Biochemist: The target is a rhodanese domain-containing protein from Candidatus Campbellbacteria.

Target sequence: MSEKIKSISAEEFKEKLGSGEFILVDVRAQSEHDQIKIAESIVVDVTSSDFLENLKKLDKSKKYLIYCASGARSGHTLSIMEEEGFAEAYDLDGGIMNYE

Starting minibinder: SEEEEIRRRRREYEELLRILERLRRSEDERVRRRAERLIELLKEIERRIERLEREGKTGSREYAKLEDEMLMVKIVAEGRLPDVSPDDQRRRLQ

Predicted starting complex, target first:
């Protein structure tokens, strides 16, 4: 993983989210997002059959913050984004469960 | 109940392992190698989950993460996501 594609702490995640420079992506199911979320996000469900198609539609030159419940789904997503040539992406270590 | 949930999870593990064991016998070398990597990963995940179950830690963040890692193994085994490098897979379990 590069310096611009890695897992980060909740503290750093909050700092980057507050900067207004990042697109927030929730890789959980829509139902999980509807129940509790960090903030309004693009929902790209990693368990959906169209996940890769939807992920590849994202503008790879933009900056992304990725999260899920525990960090497992978003960590896998981060690896795929690096292989797909995304410029900058960070996921939340420990997921929303570790966010507060 | 917690006991019922543990039994359900273990049945899911056993079913996934059976699927992967069938894939390990594929005539396609790429499919066999992927199945072998996923079996190794799946068994490591199961060992860690079983330890947490014995310790009464099924409500822990670590347990939730391991359940999601097993879900990711299933999705990769189903051919719905690309296989990732073994180093990436091991890193996620650390």
């Amino acid at each position: 993983m590069s310096e611009k594609i890695k897992s980060i702490s909740a503290e750093e995640f909050k700092e980057k989210l507050g900067s207004g420079e990042f697109i927030l992506v929730d890789v959980r199911a829509q139902s999980e997002h509807d129940q509790i979320k960090i903030a309004e996000s693009i929902v790209v469900d990693v368990t959906s059959s169209d996940f890769l198609e939807n992920l590849k539609k994202l503008d790879k030159s933009k900056k992304y913050l990725i999260y899920c419940a525990s960090g497992a789904r978003s960590g896998h997503t981060l690896s795929i984004m690096e292989e797909e040539g995304f410029a900058e992406a960070y996921d939340l270590d420990g997921g929303i469960m570790n966010y507060e | 109940s917690e006991e019922e949930e543990i039994r359900r999870r273990r049945r899911e593990y056993e079913e996934l392992l059976r699927i992967l064991e069938r894939l390990r016998r594929s005539e396609d070398e790429r499919v066999r190698r992927r199945a072998e990597r996923l079996i190794e990963l799946l068994k490591e995940i199961e060992r860690r989950i079983e330890r947490l179950e014995r310790e009464g830690k099924t409500g822990s963040r670590e347990y939730a993460k391991l359940e999601d890692e097993m879900l990711m193994v299933k999705i990769v085994a189903e051919g719905r996501l690309p296989d990732v490098s073994p180093d990436d897979q091991r890193r996620r379990l650390q």

Structural biologist: All structures and binding outcomes here are computed predictions, not measurements.

Biochemist: The first step pairs M72E with R92A. Binder M72, in helix 3, lies against target V46, R73 and H76. Binder R92, in helix 4, touches target G75 and hydrogen-bonds to H76 and S79. Does the mutant bind more or less avidly?

Structural biologist: Far less avidly, the prediction says, and it finds no reliable pose. Burying a charge in place of methionine is a plausible cause, but losing arginine's hydrogen bonds could also matter.

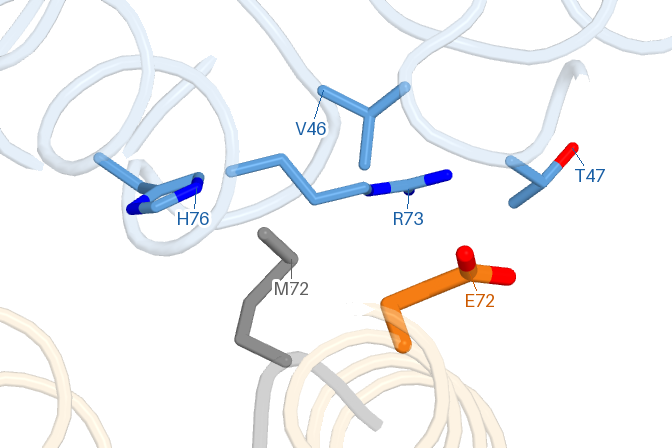
M72E beside target V46, T47, R73 and H76, with the old side chain gray, the new one orange and target residues blue. Here and below, any dashes link polar atoms that lie close in one sampled model; the discussion ignores those that don't recur across predictions.

Biochemist: Binder E69, in helix 3, rests against target A72. Does E69L make the binder stickier?

Structural biologist: No, it is predicted to be much less sticky, with no dependable placement on the target. Perhaps this position needs a polar or charged group, even beside an alanine.

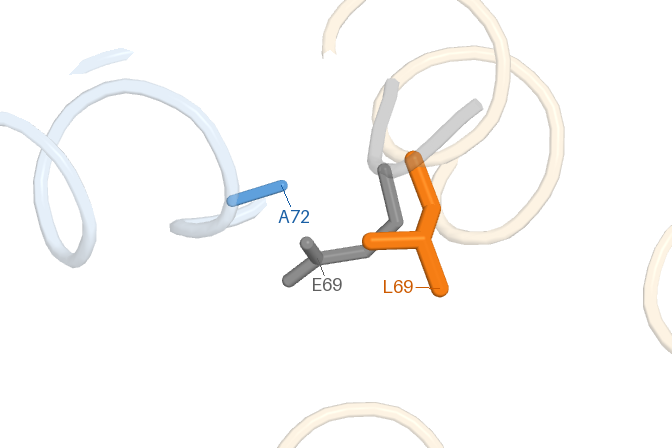
E69L beside target A72.

Biochemist: Binder A64, in the same helix, touches target M97. Does A64Q reduce affinity?

Structural biologist: No, predicted affinity stays about level, so the parent sequence stands. Glutamine still meets target M97, although binder R61 stops leaning on target N98. There seems to be room for a longer side chain, but no reward.

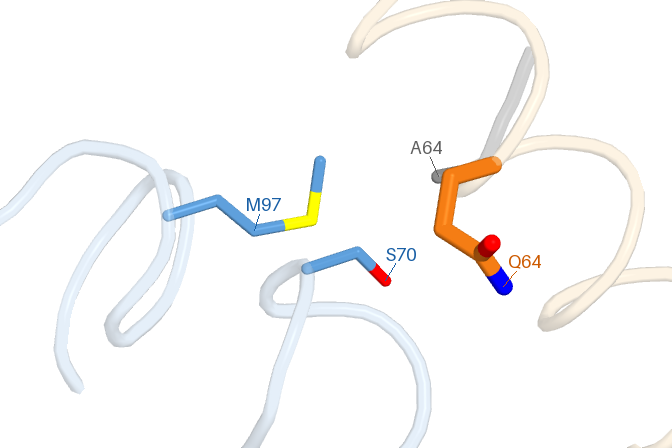
A64Q with target S70 and M97.

Biochemist: Binder S85, in helix 4, has no lasting contact with the target. How would S85V fare against the parent sequence?

Structural biologist: Better, by prediction, so it joins the parent sequence. Valine has no consistent partner either, but binder K65 now reaches target A72, and binder P86 meets target H76. Binder E69 lets go of target A72, and binder R92 of target H76. Valine may alter how helix 4 sits, though the contacts don't establish that.

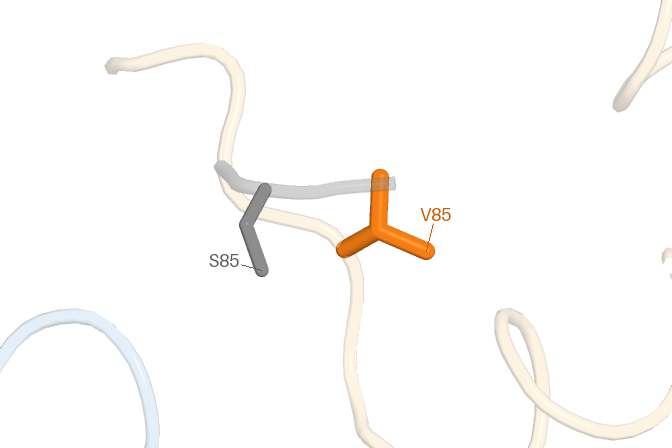
S85V, with the old binder laid onto the new pose and no target residue close enough to draw.

Biochemist: Binder R61, in helix 3, touches target M97 and hydrogen-bonds to N98, while binder L81, in a loop, nestles against target F51 and L52. Does R61Y with L81Q favour binding or disfavour it?

Structural biologist: The pair strongly disfavours predicted binding, and no trustworthy pose emerges. Polar glutamine probably suits that greasy patch poorly, but tyrosine may share the blame.

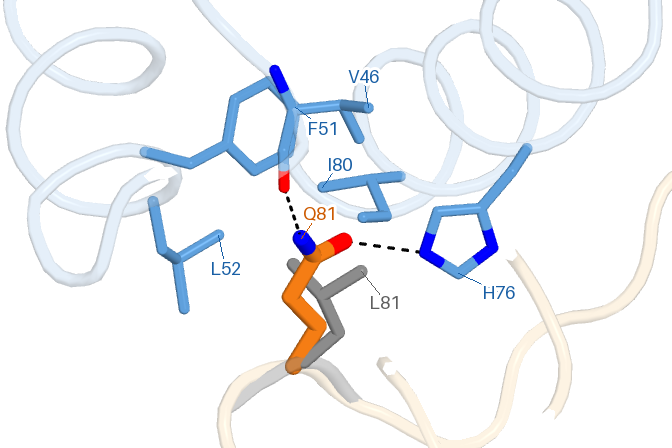
L81Q among target V46, F51, L52, H76 and I80.

Biochemist: Binder K65, in helix 3, contacts target S70 and A72, and binder V84, in helix 4, contacts target H76, S79 and E83. What follows from K65A with V84R?

Structural biologist: Decline, and the predicted drop is large. Alanine only grazes target S70. Arginine forms a salt bridge with target E83 but gives up H76 and S79. The new charge pair apparently cannot repay the packing lost across both positions.

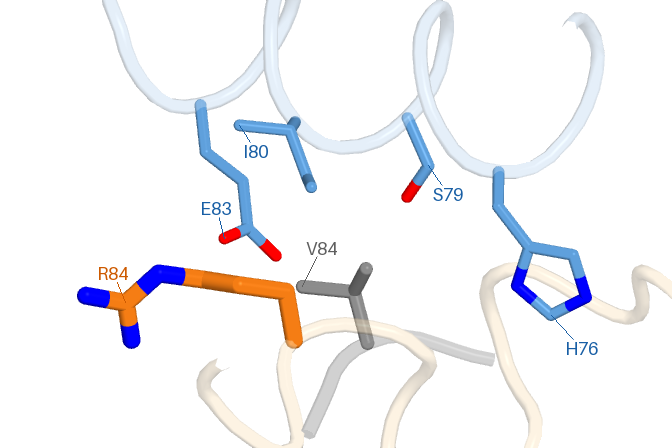
V84R with target H76, S79, I80 and E83.

Biochemist: Binder K65 therefore still sits against target S70 and A72. After K65E, is binding more or less avid?

Structural biologist: Much less avid, as modelled, so lysine stays. Glutamate keeps target S70 but loses A72, which binder E69 picks up. Those modest changes don't explain so large a fall.

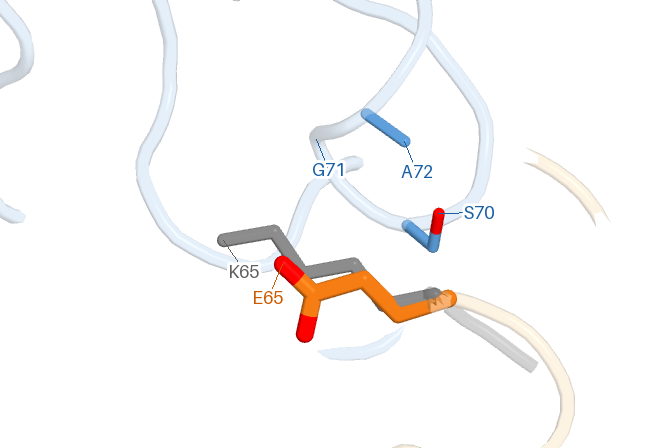
K65E near target S70, G71 and A72.

Biochemist: Binder I75, in helix 3, touches target T47, and binder Q89, in helix 4, has no regular target partner. Does I75L with Q89M make the binder stickier?

Structural biologist: Yes, it is expected to be stickier, and both mutations enter the parent sequence. Leucine keeps target T47, while methionine makes no persistent contact. Binder L81 gains target V46, binder V84 trades packing against target H76 for a hydrogen bond from its own backbone, and binder K65 loses target A72. The interface may settle more comfortably, but neither mutation can take sole credit.

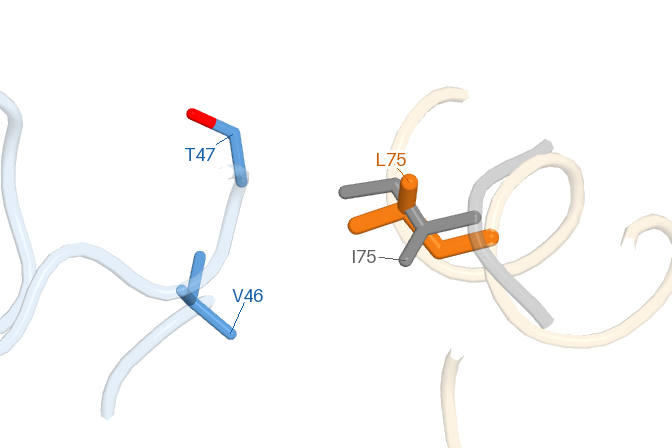
I75L beside target V46 and T47.

Biochemist: Binder R61 lies along target M97 and N98, hydrogen-bonding to the latter. Does R61N reduce affinity?

Structural biologist: No, computed affinity is about the same, and the parent sequence keeps arginine. Asparagine retains only target M97, which suggests that the bond to N98 is dispensable.

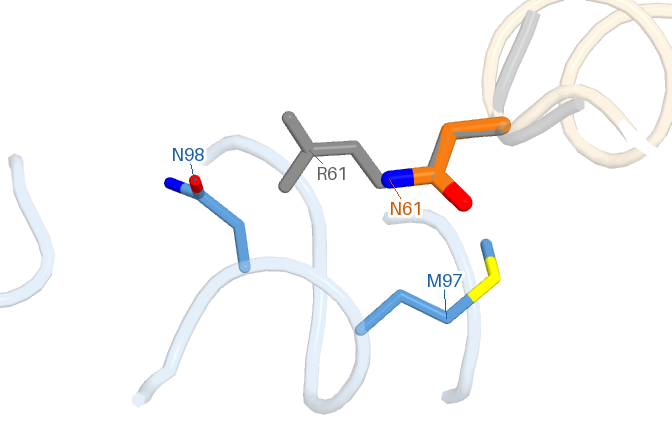
R61N with target M97 and N98.

Biochemist: Binder L75 meets target T47, and binder V85 just brushes target S79. How would a binder carrying L75V and V85A fare?

Structural biologist: Far worse than the parent sequence, by prediction. V75 still reaches target T47, but A85 has no stable contact. Binder E69 and L71 gain contacts, including a hydrogen bond from E69 to target H76, while binder K65, L81 and V84 lose links to target S70, V46 and H76, respectively. Shrinking both side chains may loosen the fit.

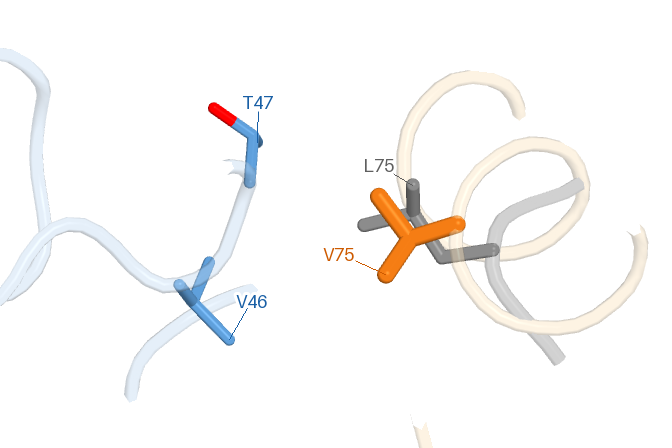
L75V beside target V46 and T47.

Biochemist: In the current parent sequence, binder K65 rests only on target S70. Does K65E here favour binding or disfavour it?

Structural biologist: It favours predicted binding and is carried forward. Glutamate merely skims target S70 and A72, but binder E69 gains A72 and a hydrogen bond to target H76. Binder R61 reaches target G94 and drops its bond to N98, while binder L81 loses target V46 and binder V84 its backbone bond to H76. The same mutation fares badly without I75L and Q89M, so its effect seems to depend on the surrounding sequence.

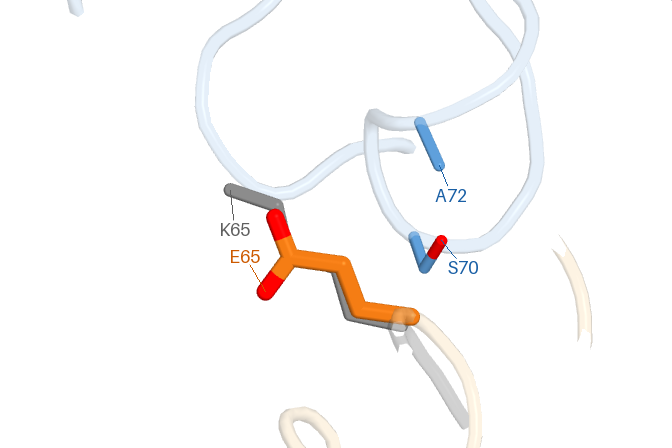
K65E near target S70 and A72.

Biochemist: Given that light touch of binder E65 on target S70 and A72, what is the consequence of E65A?

Structural biologist: Decline, predicted to be steep. Alanine skims the same residues. Binder R61 exchanges target G94 for hydrogen bonds to M97 and N98, binder V84 loses target E83, and binder R92 loses its bond to target G75. Glutamate may act indirectly, through charge or helix positioning.

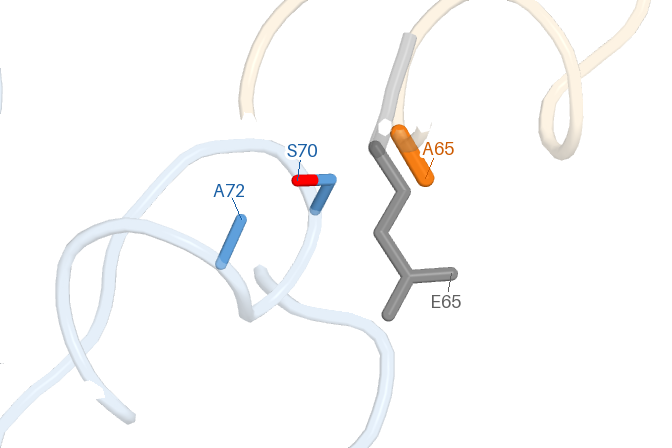
E65A near target S70 and A72.

Biochemist: Binder I45, in helix 2, makes no sustained target contact. After I45L, is binding more or less avid?

Structural biologist: Apparently neither; modelled binding looks unchanged, and isoleucine stays. Leucine also remains off the interface, though binder L81 regains target V46. A conservative swap away from the site probably disturbs little.

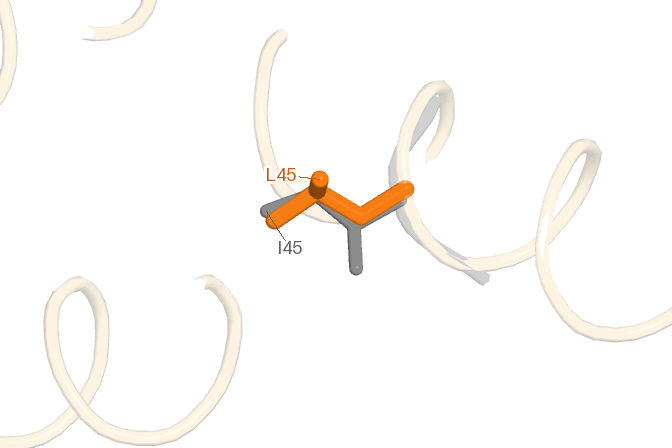
I45L, with no target residue near enough to draw.

Biochemist: Binder R61 now hydrogen-bonds to the backbone of target S70 and lies against G94 and M97. Does R61F make the binder stickier?

Structural biologist: No, far less sticky in the prediction, even though phenylalanine touches target S70, G94, M97 and N98. The backbone bond disappears, and binder E69 and D88 lose interactions with target H76. Since asparagine is tolerated in an earlier parent sequence, polarity may matter more here than contact area.

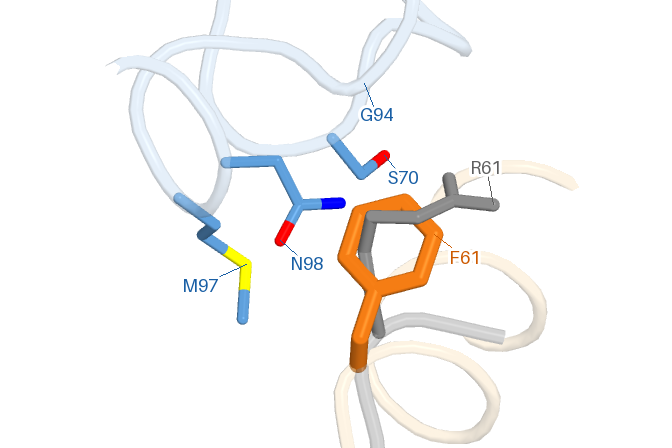
R61F among target S70, G94, M97 and N98.

Biochemist: Binder M89 now leans on target H76. Does M89I reduce affinity?

Structural biologist: No, it leaves predicted affinity about as is, and methionine stays. Isoleucine also meets target H76, although binder R92 releases target G75. Another hydrophobic side chain of similar size seems able to cover the histidine.

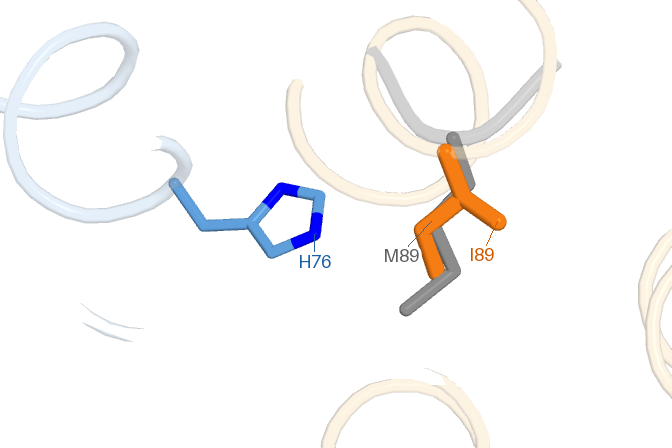
M89I beside target H76.

Biochemist: Binder M72 still sits among target V46, R73 and H76. How would M72Q fare?

Structural biologist: Far worse than the parent sequence, with no convincing pose predicted. This step isolates position 72. Glutamine is uncharged and roughly methionine's size, so the likely requirement is hydrophobic character, which also fits the M72E variant.

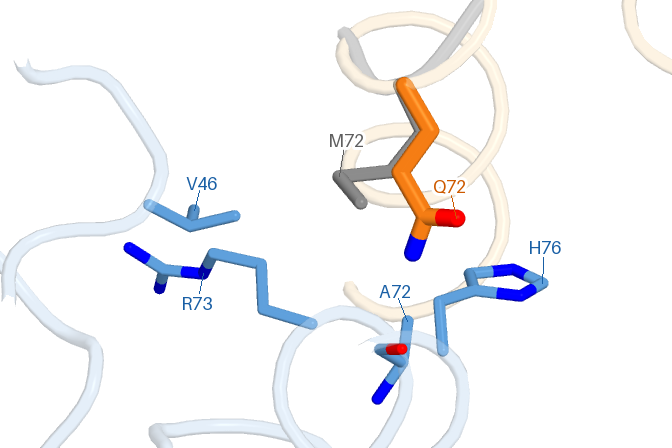
M72Q, with the variant laid onto the earlier design's pose, among target V46, A72, R73 and H76.

Biochemist: Back at binder M89, against target H76, does M89D favour binding or disfavour it?

Structural biologist: It heavily disfavours computed binding. Aspartate makes no lasting contact, the pose shifts, and binder E69 and V85 also stop pressing against target H76. A short, charged side chain probably cannot supply the nonpolar surface that methionine or isoleucine offers.

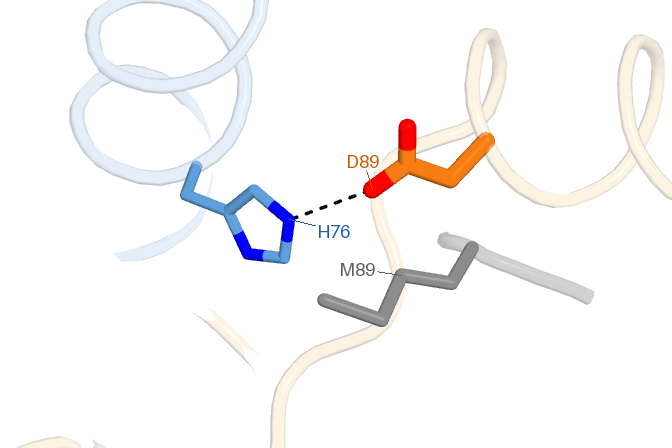
M89D near target H76, with the old binder laid onto the new pose.

Biochemist: Binder R92 touches target G75 and hydrogen-bonds to its backbone. What does R92P bring?

Structural biologist: Decline, a large one in the prediction. Proline has no steady hold on the target, binder E69 and D88 lose interactions with target H76, and binder V85 leaves target I80. M89I loses the G75 contact harmlessly, so proline's distortion of helix 4 is the likelier cause.

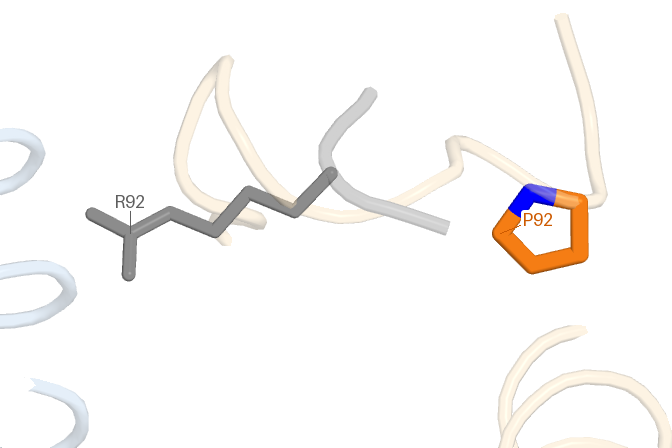
R92P, with the old binder laid onto the new pose and no target residue close enough to draw.

Biochemist: Which design comes out best overall?

Structural biologist: The one carrying K65E, I75L, S85V and Q89M. It is predicted to bind far better than the starting design, with a confidently modelled interface.

Its sequence: SEEEEIRRRRREYEELLRILERLRRSEDERVRRRAERLIELLKEIERRIERLEREGKTGSREYAELEDEMLMVKLVAEGRLPDVVPDDMRRRLQ

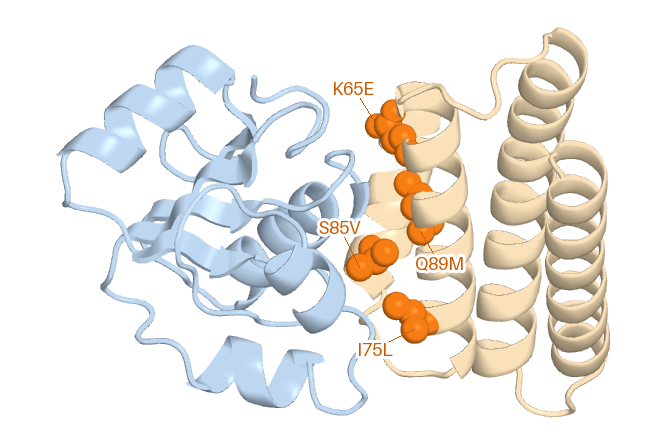
The whole final complex, with the target pale blue, the binder pale orange and side chains that differ from the start as orange spheres.

Biochemist: What does this target want from a binder?

Structural biologist: The predictions favour a hydrophobic centre. The clearest evidence is for binder M72, against target V46, R73 and H76, and for methionine or isoleucine at binder position 89, against H76. Around them, binder L71 and L75 cover target T47, binder L81 and P82 meet target F51, L52 and I80, and binder V84 and V85 line the target helix from H76 to E83. Of those surrounding residues, only V85 is tested alone.

They also favour polar residues around that centre: glutamate at binder position 69, bonding to target H76, and arginine or perhaps asparagine at 61, near target M97. Binder D68 forms a salt bridge with target R73, and binder D88 bonds to target H76 and S79, though neither aspartate is varied. Glutamate at binder position 65 helps only in the background containing L75 and M89.

The predictions argue against polar replacements at binder position 72, aspartate at 89, leucine at 69, phenylalanine at 61, alanine at 65 and proline at 92.